# Shaping a nanobody against a bacterial isochorismatase family protein

The target is a bacterial protein of the isochorismatase family, possibly a single domain of it, and the binder is a 126-residue nanobody. Every structure and every effect on binding described here is computed, not measured.

Target sequence: MHEHWSASGFANTDLDFLLKQHHVSRVVLIGMRANTCIETTARFAQELGYHVTLIKDAIAAFRPEEMQATFELNAPTYAHAILTGEEFISGLPHAATSP

Starting nanobody: EVQLQASGGGLVQAGGSLRLSCAASGRTDSIFVTAWFRQAPGKEREFVTAILVAGGAKSYTDSVKGRFTISRDNAKNTVYLEMNSLKPEDTAVYYCATLLVYNGIYVTAGPYDFYWGQGTQVTVSS

A model of the two together, with the target as the first chain:
């Protein structure tokens, strides 16, 4: 992992290159902070051609206003799906593969 | 990276109970989802249950709802499958599998790519 100070998981890393080599087309994001690192990573992913899913109850911020700004205002402009953890987990049986 | 060790299988009579364990080691802080799958002889591997590490959301296939319970011990990085009221049709090799995040990102080519552990045999006799 390249060590650097960055708000995005993609900026100044070889992540996009590696993901495309493995034919990855979808990213699912969890963690914090909703309105900074998560949002920046998601917007990079969208611009780079990925389908972007946020798991809203596995994403956090420091203040309620930050969560509201993210999920009511910003995320609909870049996320293709905004799911709860339960919605995401319930979809796994359709996505399972053989070893 | 991550290693998964499934254990707790065995031979049990119908109506009995068994507890499976999936112990994770290595880069366990990257674990996003842990799931149990099973494969009976001559059949495709099928989903049984899963738990999302963040928040603990759970899902079960219909045939095990009410009989099986998935849980996680955060301190031990171990996921359990409590199996009750076992039936002969539950006979299978049970696999634990995990989805990993890298820098808060889970990625997939679709369908979702699980990292698989070794299986443990469960045999339910009448």
């Amino acid at each position: 992992m390249h060590e650097h100070w960055s708000a995005s998981g993609f900026a100044n890393t070889d992540l996009d290159f590696l993901l495309k080599q493995h034919h990855v087309s979808r990213v699912v994001l969890i963690g914090m902070r909703a309105n900074t690192c998560i949002e920046t990573t998601a917007r990079f992913a969208q611009e780079l051609g990925y389908h972007v899913t946020l798991i809203k109850d596995a994403i956090a911020a420091f203040r309620p206003e930050e969560m509201q700004a993210t999920f009511e205002l910003n995320a609909p402009t870049y996320a293709h799906a905004i799911l709860t953890g339960e919605e995401f987990i319930s979809g796994l049986p359709h996505a399972a593969t053989s070893p | 990276e991550v290693q998964l060790q499934a254990s707790g299988g065995g031979l049990v009579q119908a109506g009995g109970s068994l507890r499976l364990s999936c112990a994770a080691s290595g880069r366990t802080d990257s674990i996003f989802v842990t799931a149990w799958f099973r494969q009976a002889p001559g059949k495709e591997r099928e989903f049984v249950t899963a738990i999302l590490v963040a928040g603990g959301a759970k899902s079960y296939t219909d045939s095990v709802k009410g009989r099986f319970t998935i849980s996680r011990d955060n301190a031990k990085n171990t996921v359990y499958l409590e199996m009750n009221s076992l039936k002969p049709e539950d006979t299978a090799v049970y696999y634990c599998a995990t989805l990993l995040v890298y820098n808060g990102i889970y990625v997939t080519a679709g369908p979702y790519d699980f990292y698989w552990g070794q299986g443990t045999q469960v045999t339910v006799s009448s």

Residues are numbered sequentially along each chain, not by an antibody scheme.

The starting design sits on two neighbouring surfaces. Its CDR3 runs beside a target strand, with Gly104, Tyr106 and Thr108 forming backbone hydrogen bonds to target Ile30, Val28 and Arg26. Its CDR2 and framework Phe47 cover the target helix spanning Gly85 to Pro93. Between them, CDR1 Phe32 rests on target Val28, Ile30 and Phe88.

## 1. Ile51Gln + Ala54Ile + Leu99Phe + Asp113Glu

Predicted binding is reduced relative to the starting design, which remains the running best. Phe99 adds target Leu92 to the Phe88 contact that leucine made, but Ile54 loses alanine's contact with target Ala58. Gln51 and Glu113 only graze the target. Binder Ala57 and Val101 also lose contacts, so the extra aromatic packing may be outweighed.

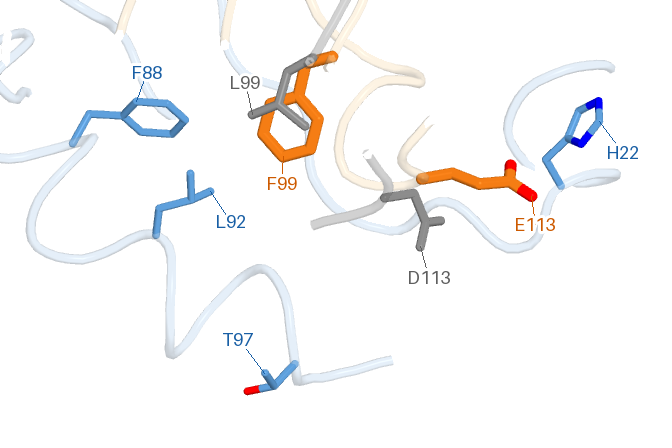
Leu99Phe and Asp113Glu near target His22, Phe88 and Leu92, with old side chains gray, new ones orange and target residues blue. The close-ups each come from a single predicted structure, whose polar contacts are dashed; a bond that most other predictions lack is treated as absent in the text.

## 2. Leu99Phe + Tyr106Ile + Val107Ile + Pro111Met

Computed binding goes down, and the swaps are dropped. Phe99 again reaches target Leu92, while Ile106 keeps its backbone bond and adds target Ile30. However, Ile107 loses target Val27, and Met111 gives up proline's contact with target Ala95. Removing proline may also loosen the loop.

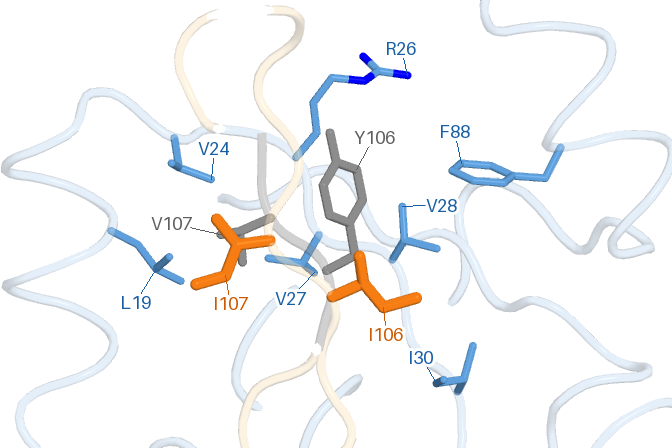
Tyr106Ile and Val107Ile beside target Leu19, Val24, Val27, Val28 and Ile30.

## 3. Ala50Phe + Ala57Tyr

This pair is expected to hurt badly and is discarded. In the running best, Ala50 lies against target Ile89, and Ala57 against target Gly85 and Glu86. The variant cannot be placed with confidence, so its contacts are unknown. Plausibly, there is no room for two rings where methyl groups met the helix.

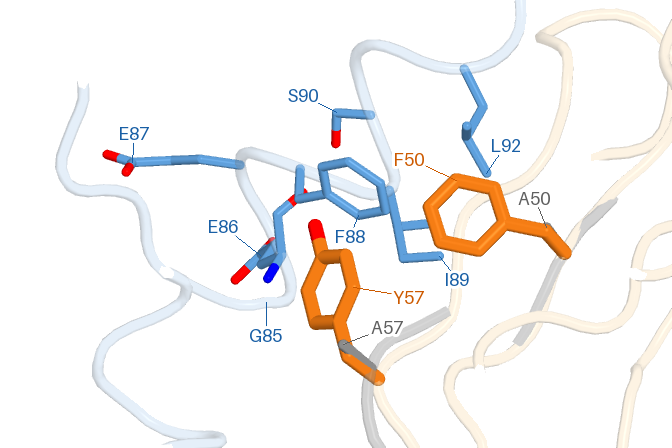
Ala57Tyr and Ala50Phe, with the variant laid onto the earlier design's pose, beside target Gly85, Glu86 and Ile89.

## 4. Tyr106Phe + Phe114Tyr

Predicted binding is essentially unchanged, so the starting design stays. Phe106 preserves the backbone bond and packing with target Val28 and adds target Phe88. Tyr114 trades target Leu92 for Ala96, while binder Val33 picks up Leu92. Losing one hydroxyl and gaining another seems merely to redistribute contacts.

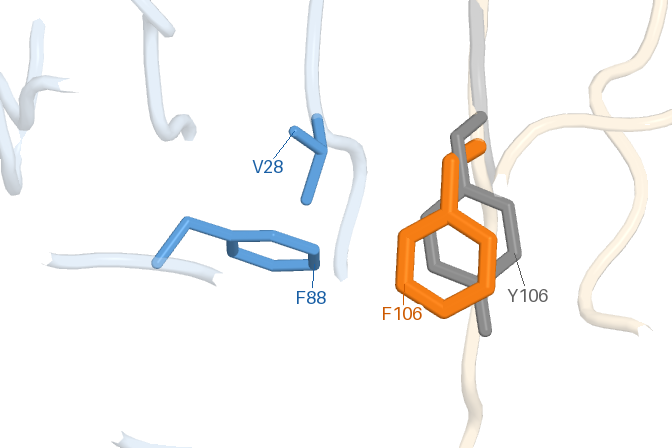
Tyr106Phe beside target Val28 and Phe88.

## 5. Ala50Lys + Leu52Arg

These swaps are predicted to be very harmful and are not kept. Ala50 and Leu52 both cover target Ile89, and the leucine also meets target Gly85. No reliable binding mode emerges for the variant. Long, charged side chains probably suit this nonpolar face poorly, since burying a charge without a partner is costly.

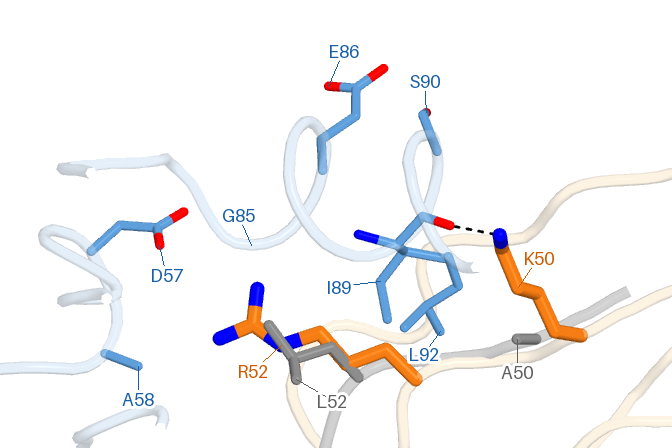
Leu52Arg and Ala50Lys near target Asp57, Gly85, Glu86 and Ile89.

## 6. Asn103Trp + Ile105Met

Predicted binding is improved, and this variant becomes the running best. Asn103 had no stable contact, whereas tryptophan lies on target Leu15 and Leu19. Met105 keeps target Val27 and exchanges Thr41 for Phe10 and Leu29, perhaps because a flexible, unbranched chain reaches further among these nonpolar residues. Binder Ala109 also gains a hydrogen bond from its backbone to target Ser25. Neither swap can be credited alone.

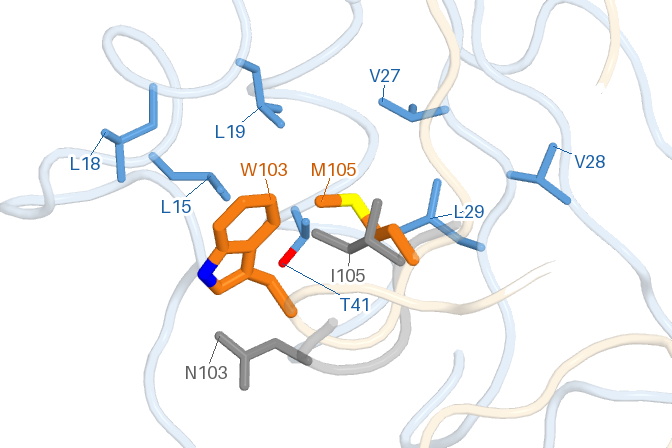
Ile105Met and Asn103Trp among target Leu15, Leu19, Val27, Leu29 and Thr41.

## 7. Phe32Ser + Ser59Tyr + Tyr106Phe + Ala109Phe

Computed binding falls steeply, leaving variant 6 as the running best. Phe32 touched target Val28, Ile30, Ile55 and Phe88, and serine holds none of them. Phe109 loses the hydrogen bond to target Ser25, as does binder Thr108. Tyr59 and Phe106 broaden their packing, but apparently cannot offset a vacated hydrophobic site and weaker strand pairing.

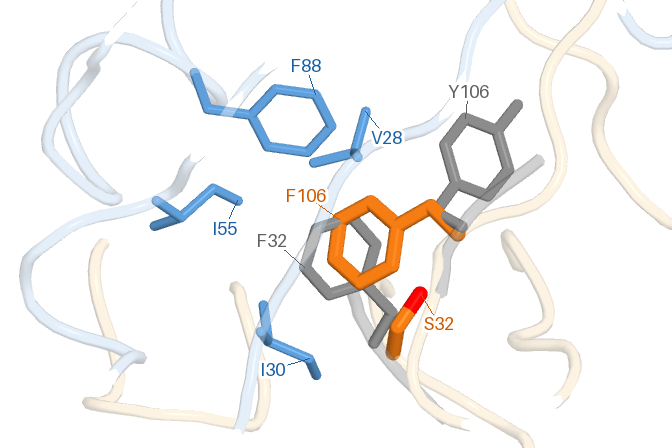
Tyr106Phe and Phe32Ser beside target Val28, Ile30, Ile55 and Phe88.

## 8. Ile51Met + Thr108Trp

The pair is expected to hurt and is set aside. Position 51 still only brushes target Ile89. Trp108 retains threonine's backbone bond and packing with target Arg26, but both it and binder Ala109 lose their bonds to target Ser25. The indole finds no new partner and may disturb the end of the paired segment.

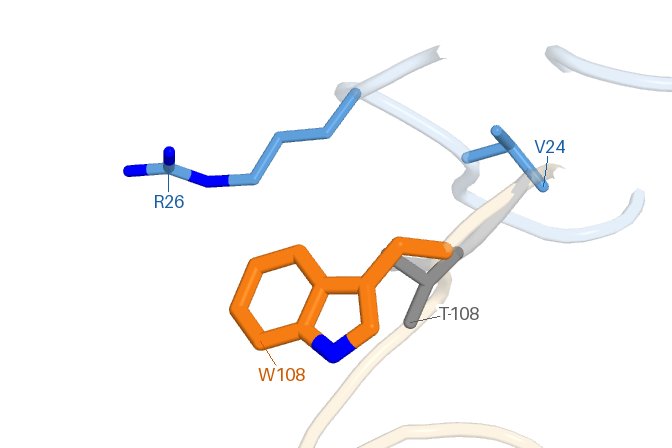
Thr108Trp beside target Val24 and Arg26.

## 9. Phe32Leu + Ala50Asn + Ala109Tyr + Pro111Tyr

Predicted binding is greatly reduced, and the variant is dropped. The nanobody shifts on the target, with Tyr109 moving from target His23 and Ser25 to Leu15 and Leu29, and Tyr111 landing on target Val24. Asn50 gains a hydrogen bond to the backbone of target Ile89. Yet Leu32 keeps only target Phe88, and binder Tyr106 loses its backbone bond to target Val28. The new contacts seem a poor exchange for the original alignment.

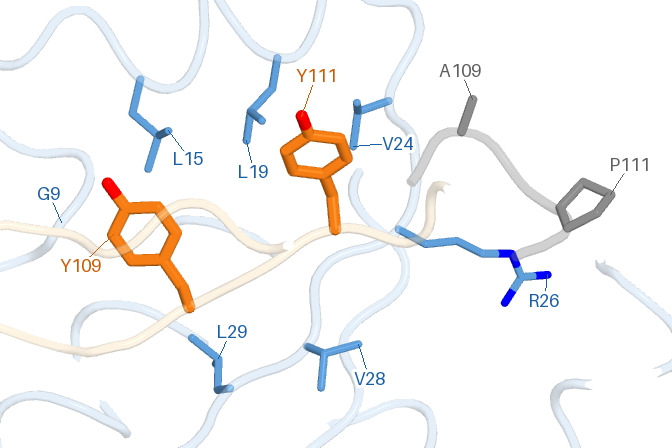
Ala109Tyr and Pro111Tyr near target Leu15, Val24 and Leu29, with the old binder laid onto the new pose.

## 10. Ile51Met + Leu52Phe + Lys58Glu + Gly110Tyr

Computed binding goes down, so variant 6 stands. Phe52 touches target Gly85 and Ile89, where leucine touched Gly85 and Phe88. Tyr110 adds packing on target Arg26 and Ala95, while Met51 and Glu58 remain marginal. Binder Phe32 loses target Ile55, Met105 trades target Val27 for Thr41, and Thr108 loses its bond to target Ser25, suggesting that the added bulk unsettles the fit.

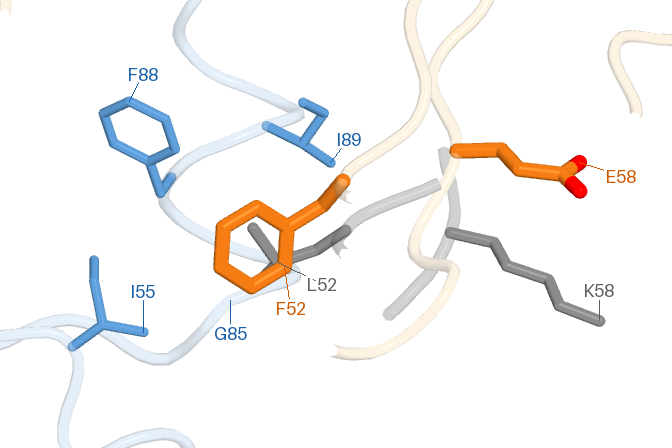
Leu52Phe and Lys58Glu near target Ile55, Gly85, Phe88 and Ile89.

## 11. Gly55Val + Tyr106Phe

These swaps are predicted to be helpful, and both enter the running best. Gly55 made no lasting contact, but valine packs against target Asp57 and Ala58, extending the reach of CDR2. Phe106 keeps tyrosine's backbone bond and packing with target Val28. Since Tyr106Phe also appeared in neutral variant 4, valine is the likelier contributor, though it is never tested alone.

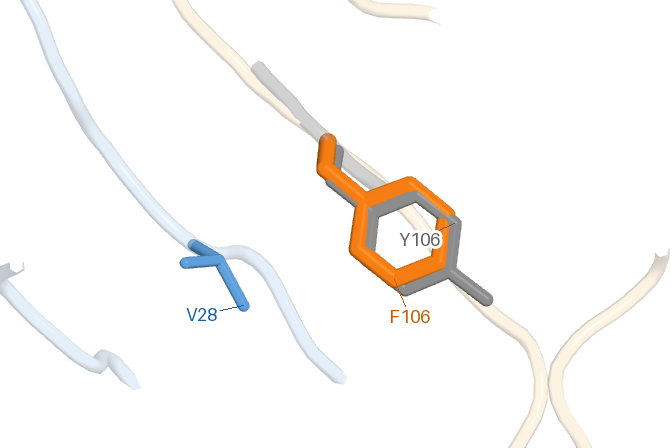
Tyr106Phe against target Val28.

## 12. Gly104Leu + Val107Pro

The combination is predicted to be very harmful and is abandoned. Leu104 forms a backbone bond with target Ile30, which glycine only skims in the running best. Pro107 keeps target Leu19 and Val24 but loses Val27, and binder Ala109 lets go of target His23 and Ser25. Proline's constrained backbone may distort the paired segment, and glycine's flexibility may also be missed.

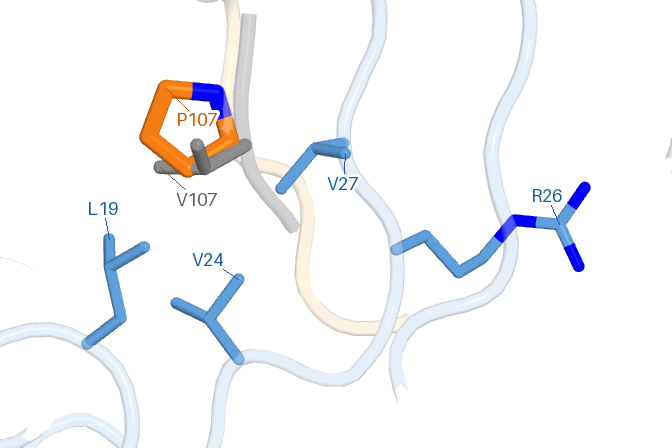
Val107Pro near target Leu19, Val24, Arg26 and Val27.

## 13. Ala50Ile + Leu52Val + Trp103Leu + Met105Trp

Computed binding drops sharply, and variant 11 remains the running best. Ile50 still meets target Ile89 and Val52 trades target Phe88 for Ile89, but binder Val33 loses that residue, hinting at crowding. Leu103 fails to hold target Leu15. Trp105 keeps target Leu29 while exchanging Phe10 and Val27 for Leu15 and Thr41, so the rigid ring may not fit methionine's niche. Binder Ala109 again loses its bond to target Ser25.

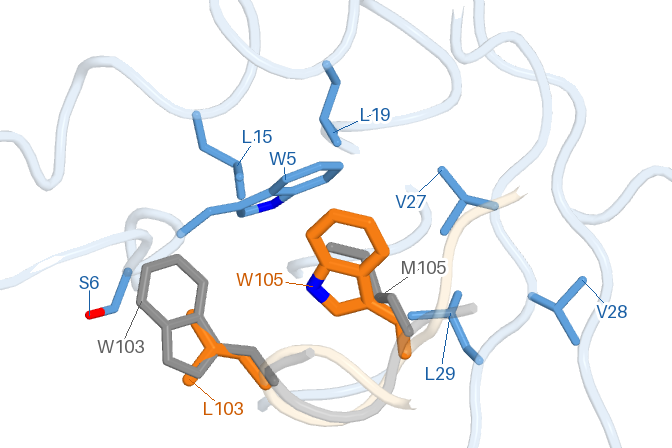
Met105Trp and Trp103Leu near target Leu15, Leu19, Val27 and Leu29.

## 14. Lys58Arg + Gly110Tyr

Predicted binding is reduced, and neither swap is retained. Arg58 stays as peripheral as lysine. Tyr110, unlike glycine, packs on target Arg26 and hydrogen-bonds through its backbone to target Ser25, and binder Met105 gains a backbone bond to target Ile30. However, Phe106 loses both its bond and its packing with target Val28, and Val107 leaves target Leu19. The loop seems to gain at its ends while lifting in the middle.

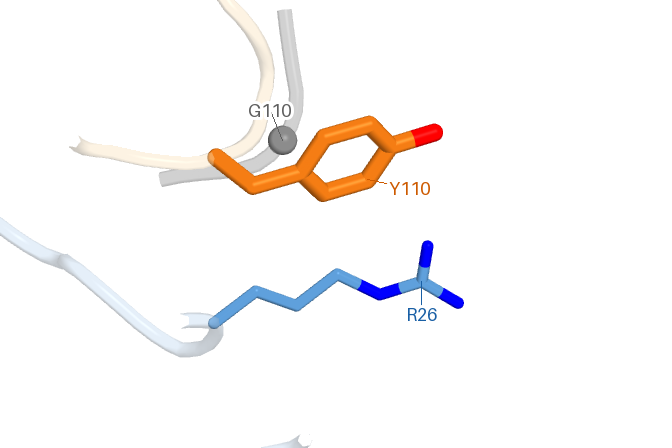
Gly110Tyr beside target Arg26.

## 15. Ile51Val + Phe114Thr

This variant is expected to hurt considerably and is discarded. Direct contacts do not explain why: position 51 hardly meets the target, and position 114 has no stable contact before or after. Elsewhere, binder Phe106 loses packing on target Val28, and Val107 on target Leu19 and Val24. The ring at 114 may help support the shape of CDR3.

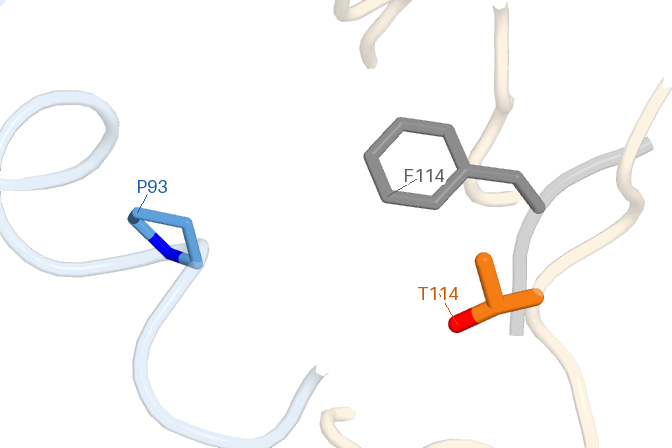
Phe114Thr near target Pro93.

## 16. Val101Gln + Trp103Asn + Val107Ala + Phe114Trp

Computed binding goes up, and all four swaps join the running best. Trp114 reaches target Leu92, while binder Phe32 gains target Val28 and Leu52 gains target Ile55. Gln101, like valine, only grazes target Ile30. Asn103 gives up target Leu15, and Ala107 retains only Val24 of valine's three target partners. A slimmer loop may let the main hydrophobic residues seat better, but the contributions cannot be separated. The return to asparagine shows that Trp103 is dispensable in this setting.

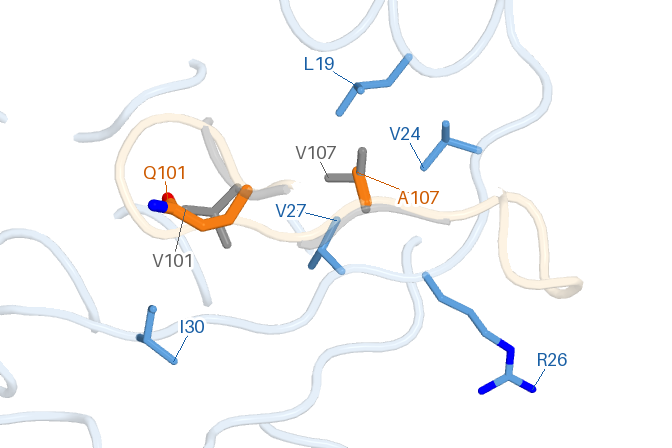
Val107Ala and Val101Gln near target Leu19, Val24, Val27 and Ile30.

## 17. Leu52Thr + Gly104His

Predicted binding is strongly reduced, and the running best is unchanged. Leu52 spanned target Ile55, Gly85 and Phe88, whereas the shorter, more polar threonine touches only target Ile89. His104 preserves glycine's backbone bond to target Ile30. Binder Phe32, Val33 and Phe47 each lose a hydrophobic contact, suggesting a looser hold on the helix and its surroundings.

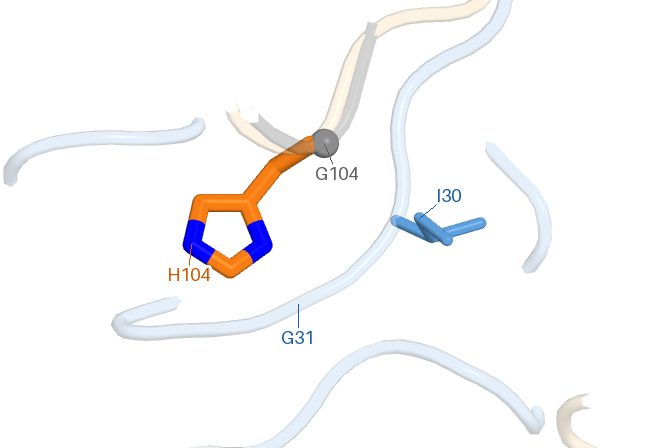
Gly104His beside target Ile30 and Gly31.

## What the target asks of a binder

The overall best is variant 16, with a confidently modelled interface and predicted binding far better than at the start. It carries Gly55Val + Val101Gln + Ile105Met + Tyr106Phe + Val107Ala + Phe114Trp.

Final nanobody: EVQLQASGGGLVQAGGSLRLSCAASGRTDSIFVTAWFRQAPGKEREFVTAILVAVGAKSYTDSVKGRFTISRDNAKNTVYLEMNSLKPEDTAVYYCATLLQYNGMFATAGPYDWYWGQGTQVTVSS

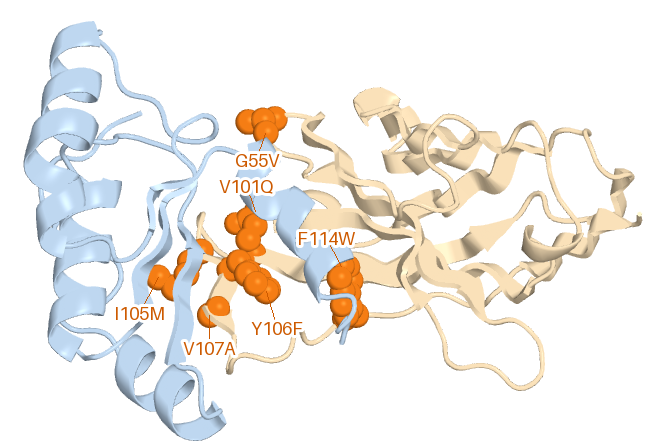
The final complex, with the target pale blue, the binder pale orange and side chains that differ from the start as orange spheres.

Because the swaps always come in groups, preferences at single positions are inferences. The predictions favor a CDR3 whose backbone pairs with target Ser25, Arg26, Val28 and Ile30. Along it, they favor glycine at 104, flexible methionine at 105 among target Phe10, Val27 and Leu29, an aromatic ring at 106 over target Val28, and compact residues from 107 to 110.

They also favor hydrophobic cover around the target helix. Binder Phe32 and Leu52 meet target Ile55 and Phe88, while Phe47, Tyr112 and Trp114 gather on target Leu92. Small Ala50 and Ala57 lie close against target Ile89 and Gly85, and Val55 extends the edge to target Asp57 and Ala58.

The changes to avoid, on these predictions, are bulk or charge at binder position 50, replacement of Leu52, loss of the ring at 32 or 114, and proline or large side chains that may disturb the strand pairing. Added contacts seldom pay in these models when they cost backbone hydrogen bonds.